# Fitting a nanobody to a Nocardia polyketide cyclase family protein

The most distinctive residue at this site was the target's N-terminal methionine, a flexible, greasy side chain that met three residues of the starting nanobody. The target was a Nocardia protein annotated as polyketide cyclase / dehydrase and lipid transport, and the sequence used may be just one domain of it. Every structure and outcome here was computed, and none was measured.

Target sequence: MTVVKIVGECAASAESAFRYVNDYRNLPRFLHGIQSFTPVGSRTEGVGAVFDGTMKLGPATLHSRVEVVRWEEGAAIGIKSIKGFDLESTFLFHPRGEDRSTVDAIVDYRVPGGLAGKALGRTIEPFVKIAVKHTNDNLLRQIAEFHARGAA

Starting nanobody (VHH): QVKLEESGGGSVQAGGSLRLSCAASGHTSSDYIMGWFRQVPGKEREGVARITSVFGRTWYADSVRDRFTISQDNAKNTVYLQMNSLKLEDTAIYYCTLNELTEFKSPDDPDVWGQGTQVTVSS

Folding the sequences together gives this model.
């Protein structure tokens, strides 16, 4: 069981931050190591939207099918794996003013049991730490740019 | 400052059950992991069970899997450990733990420890 939380100060409203993350086409732009993130079916936002994702972490390539299980407009987006690599994650958006917010990202992921799973866990751990830092830096910068562009 | 208050320890015969409780206070409504470690005197502390407050996801050590169940009441900031089919080797001091989630924090390295509660299993 590995749980990671990132808190980022964002030069954008919580509404802008939410809108940016809510658009699934933006995820490959900020998720470090993501190779694809594609909808399954016609729903692309809100509870029940399903996506197939592939992420490379060092020598490992991880596949998950995820479903949106939490969606609170302007406040929260949460996903949970239903197939593949086991994870659950949520973004939380906290208003701090018209052009300020905090963005929290919380991820709980698990490797399979046994020797192979322990080996996978040891293999990906250093790359997870790298991916977390780069994802945070990319996301906050991209939201701020999005906010400045759209607010005009 | 975060405080943890354990209760529910005691003595029980092998095959019996006990329920531990741990109430957390003094933290914000932030995201955290609560759980239990145990220690046999003279041995290292070992993780027993954990639960993520945000997701309700659980983890168990192999030695207690299918016998112990961790659960939470987020309205009371309380976690419970239901211990069934207790064995002599389950005798230990049980510590409630809490990690306030921070960047790159491992849940295997708790930030806050309770005072501990004795569980004694006898034949």
């Amino acid at each position: 069981m590995t749980v990671v939380k990132i808190v980022g100060e964002c030069a954008a409203s919580a509404e802008s931050a939410f809108r940016y993350v809510n658009d699934y086409r933006n995820l490959p732009r900020f998720l470090h190591g993501i190779q694809s993130f594609t909808p399954v079916g016609s729903r692309t936002e809100g509870v029940g939207a399903v996506f197939d994702g592939t992420m490379k972490l060092g020598p490992a390539t991880l596949h998950s099918r995820v479903e949106v299980v939490r969606w609170e407009e302007g406040a929260a987006i949460g996903i949970k794996s239903i197939k593949g690599f086991d994870l659950e994650s949520t973004f939380l958006f906290h208003p701090r003013g018209e052009d300020r917010s905090t963005v929290d990202a919380i991820v709980d992921y698990r490797v399979p049991g046994g020797l192979a799973g322990k080996a996978l866990g040891r293999t990906i751990e250093p790359f997870v730490k790298i991916a977390v830092k780069h994802t945070n830096d990319n996301l906050l910068r991209q939201i701020a740019e999005f906010h400045a562009r759209g607010a005009a | 400052q975060v405080k943890l208050e354990e209760s529910g320890g005691g003595s029980v015969q092998a095959g019996g059950s006990l329920r531990l409780s741990c109430a957390a206070s003094g933290h914000t409504s932030s995201d955290y992991i609560m759980g239990w470690f145990r220690q046999v005197p003279g041995k290292e502390r070992e993780g027993v069970a954990r639960i993520t407050s945000v997701f309700g996801r659980t983890w168990y050590a192999d030695s207690v899997r299918d016998r112990f169940t961790i659960s939470q009441d987020n309205a009371k900031n309380t976690v419970y450990l239901q211990m069934n089919s207790l064995k002599l080797e389950d005798t230990a001091i049980y510590y409630c733990t809490l990690n306030e989630l921070t960047e790159f924090k491992s849940p295997d390295d708790p930030d806050v420890w309770g005072q501990g509660t004795q569980v004694t299993v006898s034949s």

Numbering runs sequentially along each chain, without an antibody scheme. Initially, the binder's CDR1 lay against target Val3, Lys5 and Ile106. CDR2 covered target Met1 and the strands around Glu88 and Asp108, while CDR3 followed the target's first strand and reached helical Lys129. Each design was built on the current lead, the best sequence up to that point, and compared with it.

## 1. R57W

Binder Arg57, in CDR2, formed salt bridges with target Asp86 and Asp108, rested against Glu88 and lay near the like-charged Arg110. Replacing it with tryptophan sharply reduced predicted binding. The model could not place the variant reliably, so its contacts were unknown. A neutral indole presumably could not satisfy the cluster of acids. The starting sequence remained the lead.

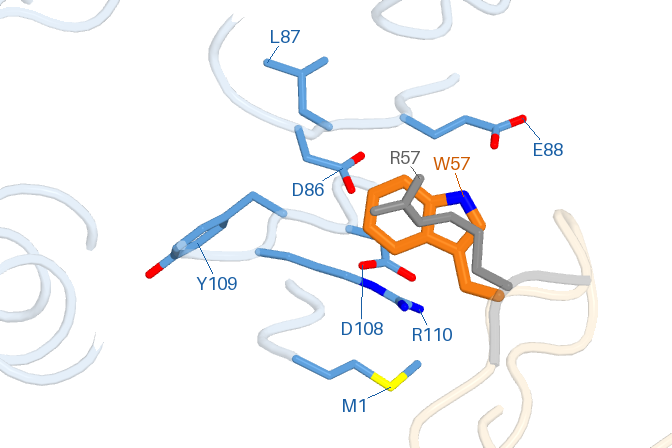
R57W laid onto the earlier pose, with the old side chain in gray, the new one in orange, and target residues including Asp86, Glu88 and Asp108 in blue. Throughout, dashed lines are the polar contacts of just the one model drawn; the discussion ignores those that don't recur across predictions.

## 2. S30K and P107V

Binder Ser30, in CDR1, had no lasting target contact, and Pro107, in CDR3, only grazed target Met1 and Val3. The double replacement was less likely to bind, by the model, and was dropped.

Lys30 found no steady partner, while binder Val107 packed against target Met1 and Val3 and made a backbone hydrogen bond with Met1. The pose shifted, moving binder Phe55 off target Glu88, Ser89 and Asp108 and onto Leu92 and Asp104. That displacement may have outweighed the new contacts, though neither replacement could be blamed individually.

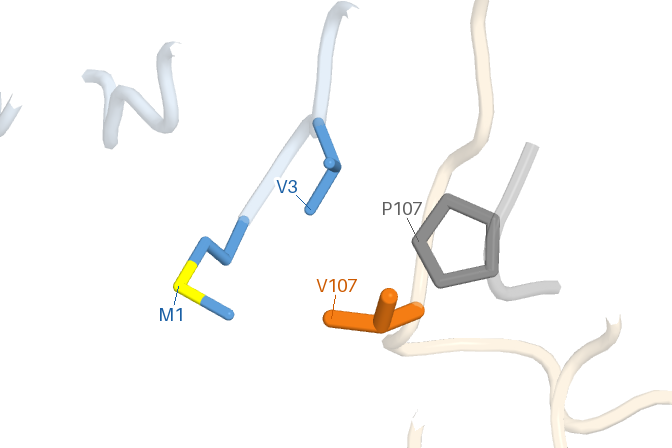
P107V beside target Met1 and Val3.

## 3. F55L

The ring of binder Phe55, in CDR2, spanned two target strands, touching Glu88, Ser89, Thr90, Ile106 and Asp108. With leucine there, predicted binding fell steeply, and the lead kept its phenylalanine. No dependable pose emerged. Leucine is also hydrophobic, but its smaller, branched shape probably covered the sheet less well than a flat ring.

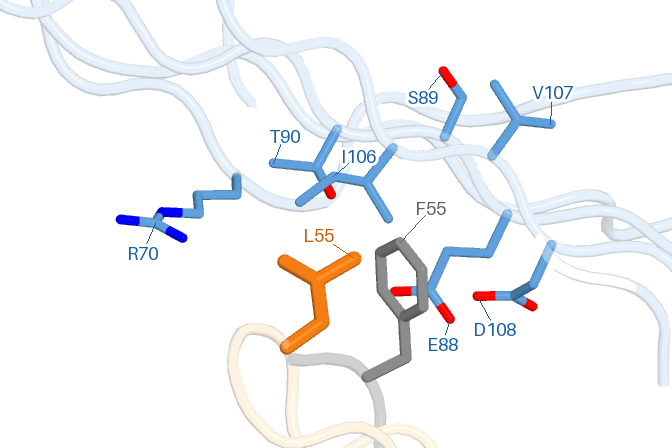
F55L with target Glu88, Ser89, Thr90, Ile106 and Asp108.

## 4. R50M

Methionine replaced binder Arg50, a CDR2 residue that leaned on target Met1. The model judged this design less likely to bind, so it was set aside. Met50 hardly reached Met1, although binder Lys105 gained a backbone hydrogen bond with target Val3. Arginine's longer side chain may have given the target methionine a better surface to lie on, since charged residues can supply packing too.

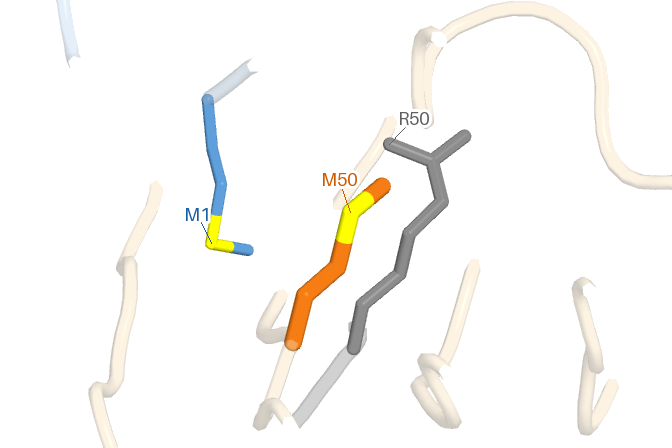
R50M next to target Met1.

## 5. R57H

Histidine took the place of binder Arg57, the salt-bridge partner of target Asp86 and Asp108. Predicted binding was greatly reduced, and the lead stood. The complex was too uncertain to read contacts from. Histidine is shorter than arginine and mostly uncharged at neutral pH, so it likely lacked both the reach and the charge to join those acids.

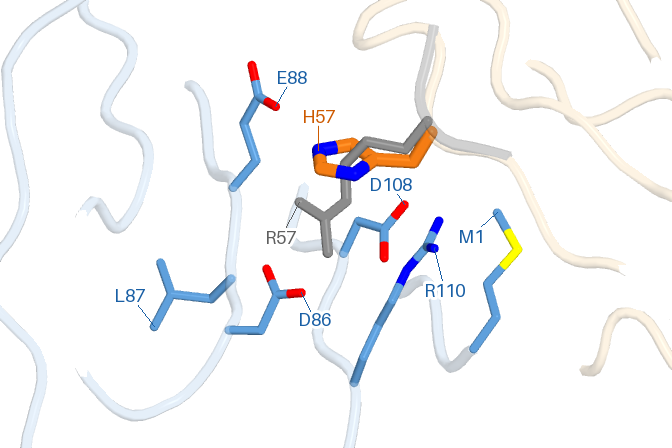
R57H superimposed on the earlier pose, near target Asp86, Glu88, Asp108 and Arg110.

## 6. R57S

This design put a small, polar serine where binder Arg57 had reached across target Asp86, Glu88 and Asp108. By the model it was far less likely to bind, and it was discarded. Its docking was also unresolved. Large, medium and small replacements had now fared alike, which suggested that the missing positive charge mattered more than crowding.

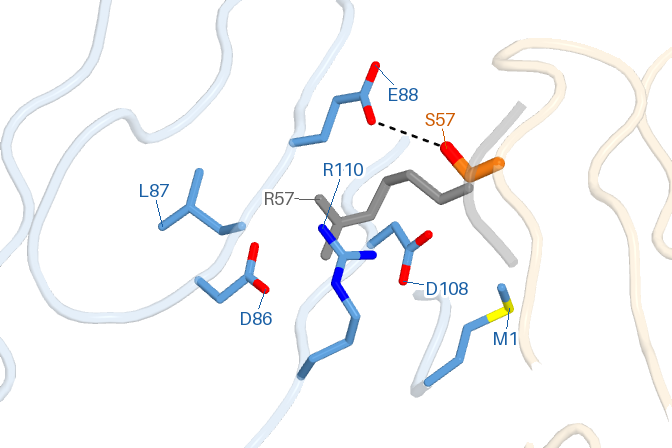
R57S with target Asp86, Glu88, Asp108 and Arg110.

## 7. S30A

Binder Ser30, which had no consistent partner on the target, became alanine. Predicted binding was essentially unchanged, and serine stayed. Ala30 made no steady contact either, so the hydroxyl appeared to contribute little to the interface.

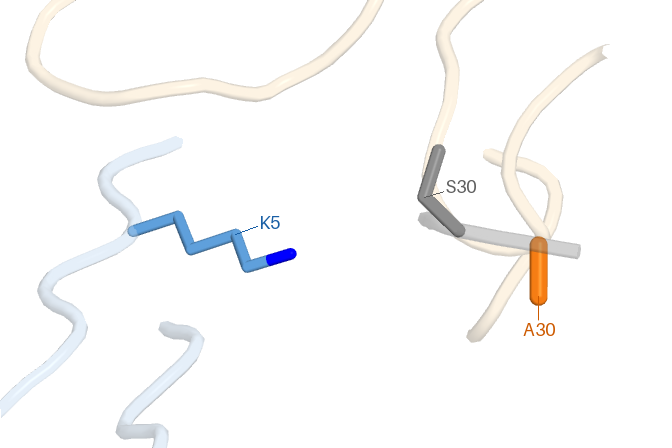
S30A, with target Lys5 shown.

## 8. K105V

In CDR3, binder Lys105 only brushed target Val3. Exchanging it for valine improved predicted binding, and this design became the current lead.

Val105 formed a backbone-to-backbone hydrogen bond with target Val3, and neighboring binder Phe104 gained packing against target Val128. Beta-branched residues favor an extended backbone, so valine may have helped CDR3 line up along the target's first strand.

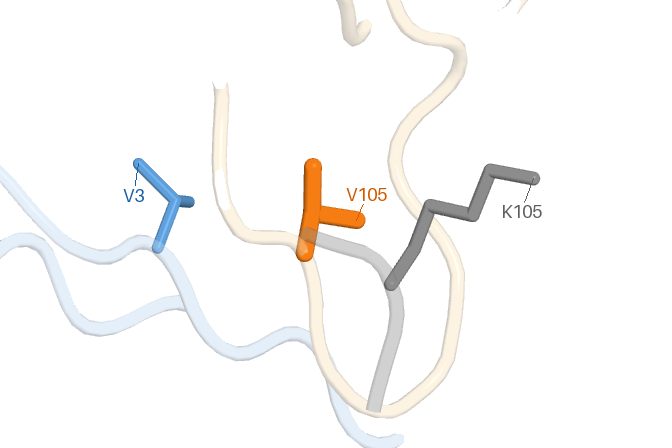
K105V alongside target Val3.

## 9. F55I and R57L

Two CDR2 residues changed together: Phe55, which covered the target sheet around Thr90 and Ile106, and Arg57, which paired with target Asp86 and Asp108. The result was a large drop in predicted binding, and neither replacement was kept. The model found no convincing arrangement of the complex. Removing both ring and charge probably explained this, in line with the single replacements, but their shares could not be separated.

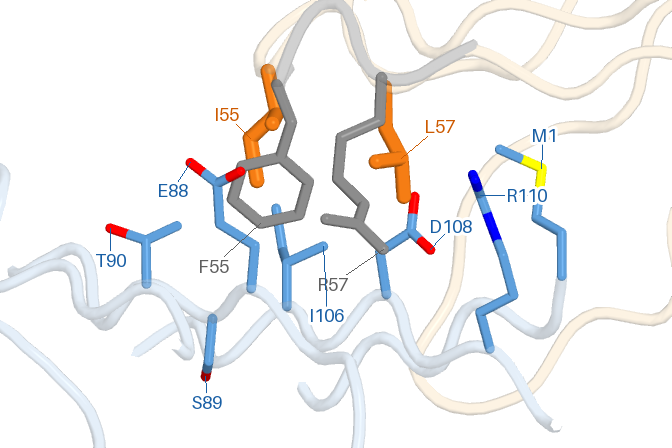
F55I and R57L laid onto the earlier pose, with target Glu88, Thr90, Ile106 and Asp108.

## 10. E103T

Binder Glu103, in CDR3, shared a backbone hydrogen bond with target Lys5. A threonine here was about as likely to bind, by the model, and the lead did not change. Thr103 made only glancing contact with target Val4, Lys5 and Val132. The contacts did not explain why losing the hydrogen bond cost so little.

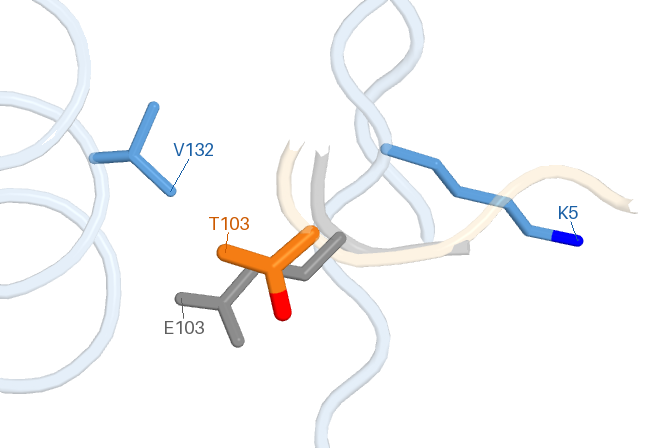
E103T near target Lys5 and Val132.

## 11. S29F and T52I

Binder Ser29, in CDR1, scarcely touched target Lys5, while Thr52, in CDR2, was hydrogen-bonded to target Asp108 in the current lead. Together the replacements made the nanobody more likely to bind, by the model, and both were carried forward with K105V.

Phe29 had no stable target contact, whereas Ile52 settled against target Met1, Val3 and Asp108. Elsewhere, binder Phe104 lost its packing with target Thr2. Better filling of the nonpolar patch by isoleucine was a plausible explanation, but neither replacement was tested alone, and an indirect effect of Phe29 remained possible.

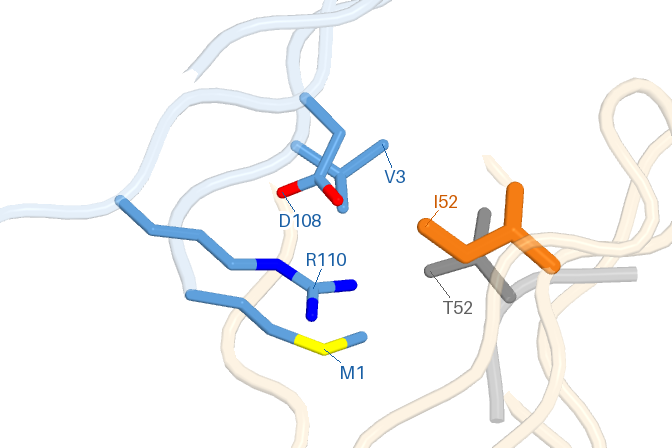
T52I among target Met1, Val3, Asp108 and Arg110.

## 12. E103T

The threonine replacement recurred in the updated lead, where binder Glu103 had a salt bridge to target Lys133 as well as its backbone bond to Lys5. Predicted binding stayed about level, and glutamate was retained. Thr103 lightly touched target Lys5 and Val132, and binder Val105 gained packing with target Val3. That gain may have offset the losses, or the salt bridge may have been worth little.

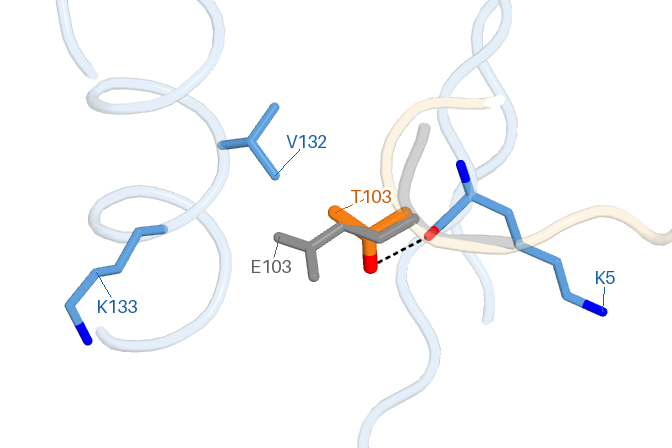
E103T with target Lys5, Val132 and Lys133.

## 13. V54H

Binder Val54, in CDR2, sat against target Ile106. Histidine in its place reduced predicted binding and was not adopted.

His54 kept the Ile106 contact and both packed against and hydrogen-bonded to target Thr90. However, binder Phe55 lost its own contact with Thr90, and Arg57 lost its packing against target Asp108. The larger side chain seemed to have gained its contacts at the expense of two sensitive neighbors.

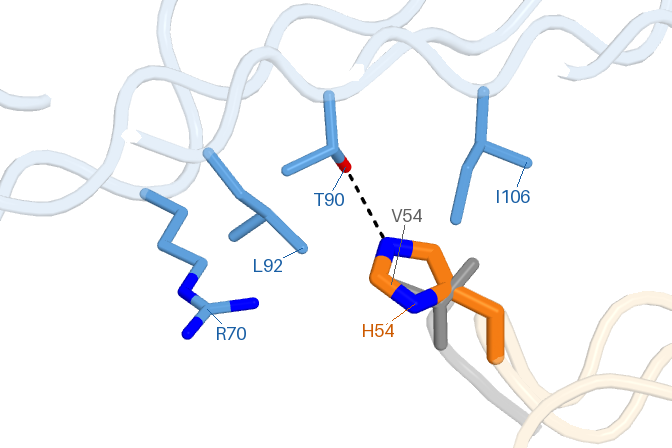
V54H beside target Arg70, Thr90, Leu92 and Ile106.

## 14. I33T

Threonine replaced binder Ile33, a CDR1 residue resting on target Val3. The model rated the variant much less likely to bind, leaving the lead as it was. Thr33 was almost out of reach of Val3. Threonine keeps the beta branch but is shorter and polar, so it probably left a gap in the hydrophobic contact and added a hydroxyl that was costly to bury.

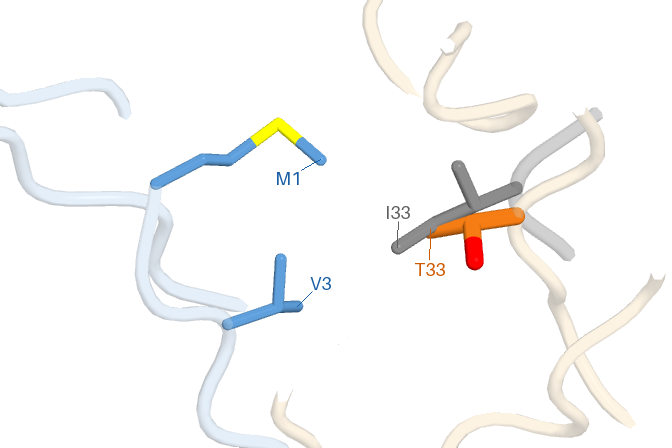
I33T with target Met1 and Val3.

## 15. W59F and L101Y

Binder Trp59, in CDR2, lay against target Met1, and Leu101, in CDR3, against target Val3 and Lys5. Predicted binding was severely reduced for the pair, and both original residues stayed. There was no trustworthy pose to inspect. Phenylalanine might have covered Met1 less fully, or tyrosine might have crowded the strand, but this design could not distinguish those possibilities.

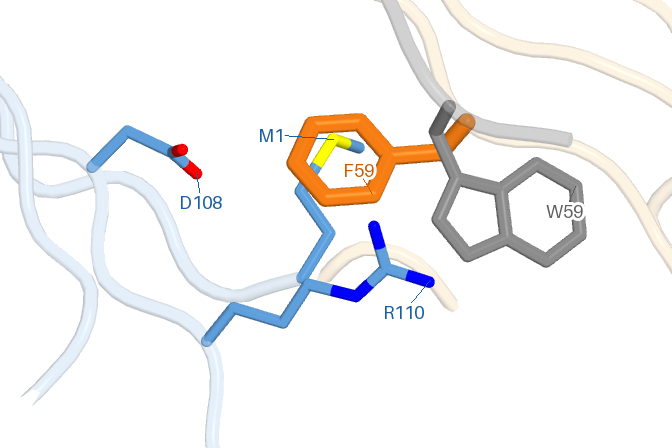
W59F near target Met1, Asp108 and Arg110.

## 16. F104V

Binder Phe104, in CDR3, contacted target Val4, Val128 and Lys129. Shrinking it to valine lowered predicted binding, so the lead held. Val104 kept only the Lys129 contact, apparently giving up the ring's wider packing with nothing to compensate.

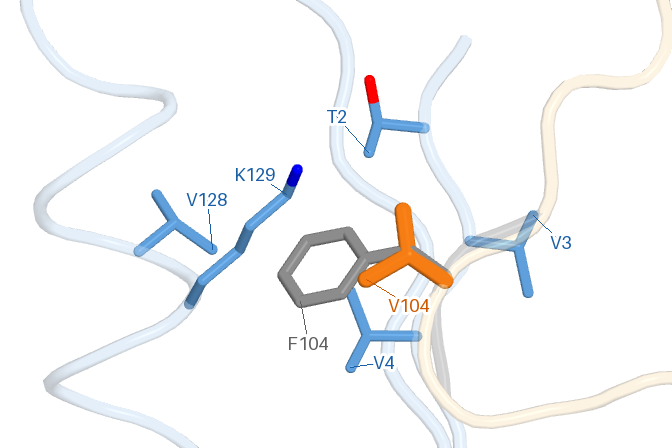
F104V with target Val4, Val128 and Lys129.

## 17. F104D

Aspartate replaced the same binder phenylalanine, removing the ring from target Val4, Val128 and Lys129. This design was more likely to bind, by the model, and became the current lead.

Binder Asp104 formed a salt bridge with target Lys129. Binder Glu103 gained packing against target Ile6, and Val105 traded its backbone bond with target Val3 for a packing contact. Both valine and aspartate gave up the ring's hydrophobic contacts, but only aspartate complemented the lysine's charge, which likely accounted for their opposite outcomes.

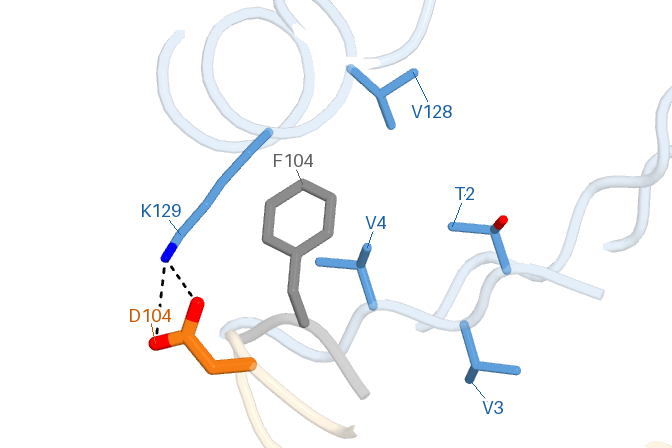
F104D with target Val4, Val128 and Lys129.

## The resulting nanobody and what the site favored

The best design overall carried S29F, T52I, F104D and K105V. Its predicted binding was greatly improved over the start, and its interface was modelled with confidence.

Final sequence: QVKLEESGGGSVQAGGSLRLSCAASGHTFSDYIMGWFRQVPGKEREGVARIISVFGRTWYADSVRDRFTISQDNAKNTVYLQMNSLKLEDTAIYYCTLNELTEDVSPDDPDVWGQGTQVTVSS

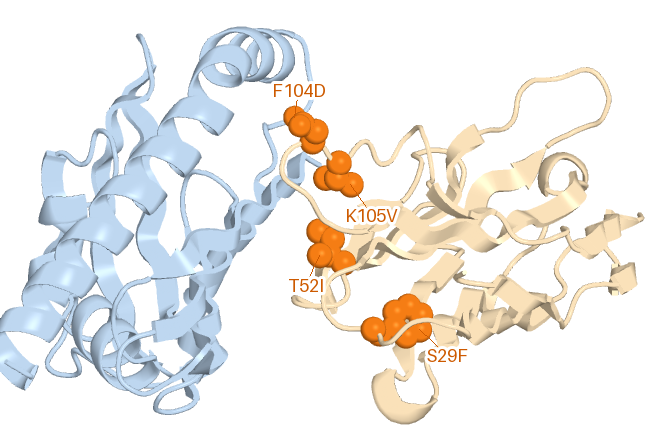
The whole final complex, with the target in pale blue, the binder in pale orange and the side chains that differ from the start as orange spheres.

In CDR2, the predictions favored a long, positive side chain at binder position 57, where arginine ended up bridging target Asp86, Glu88 and Asp108. They also favored a flat aromatic ring at 55, lying across the sheet, with a compact valine beside it at 54.

Around target Met1 and Val3, the preferred surface was close-fitting and largely nonpolar. It was built from binder Ile33, Ile52, Trp59 and Leu101, plus the long side chain of Arg50, although the evidence for positions 52, 59 and 101 came only from paired replacements. Along CDR3, the model preferred valine at 105 and an acid at 104 facing target Lys129, with the backbone of binder Thr102 and Glu103 bonded to target Lys5. Binder positions 30 and 103 tolerated alanine and threonine, respectively.

The predictions argued against removing the charge at binder position 57, trading the ring at 55 for an aliphatic group, putting a smaller polar residue at 33, or shortening 50 or 104 without a compensating interaction. They also disfavored designs that gained contacts while pulling binder Phe55 or Arg57 out of their packing against the target sheet.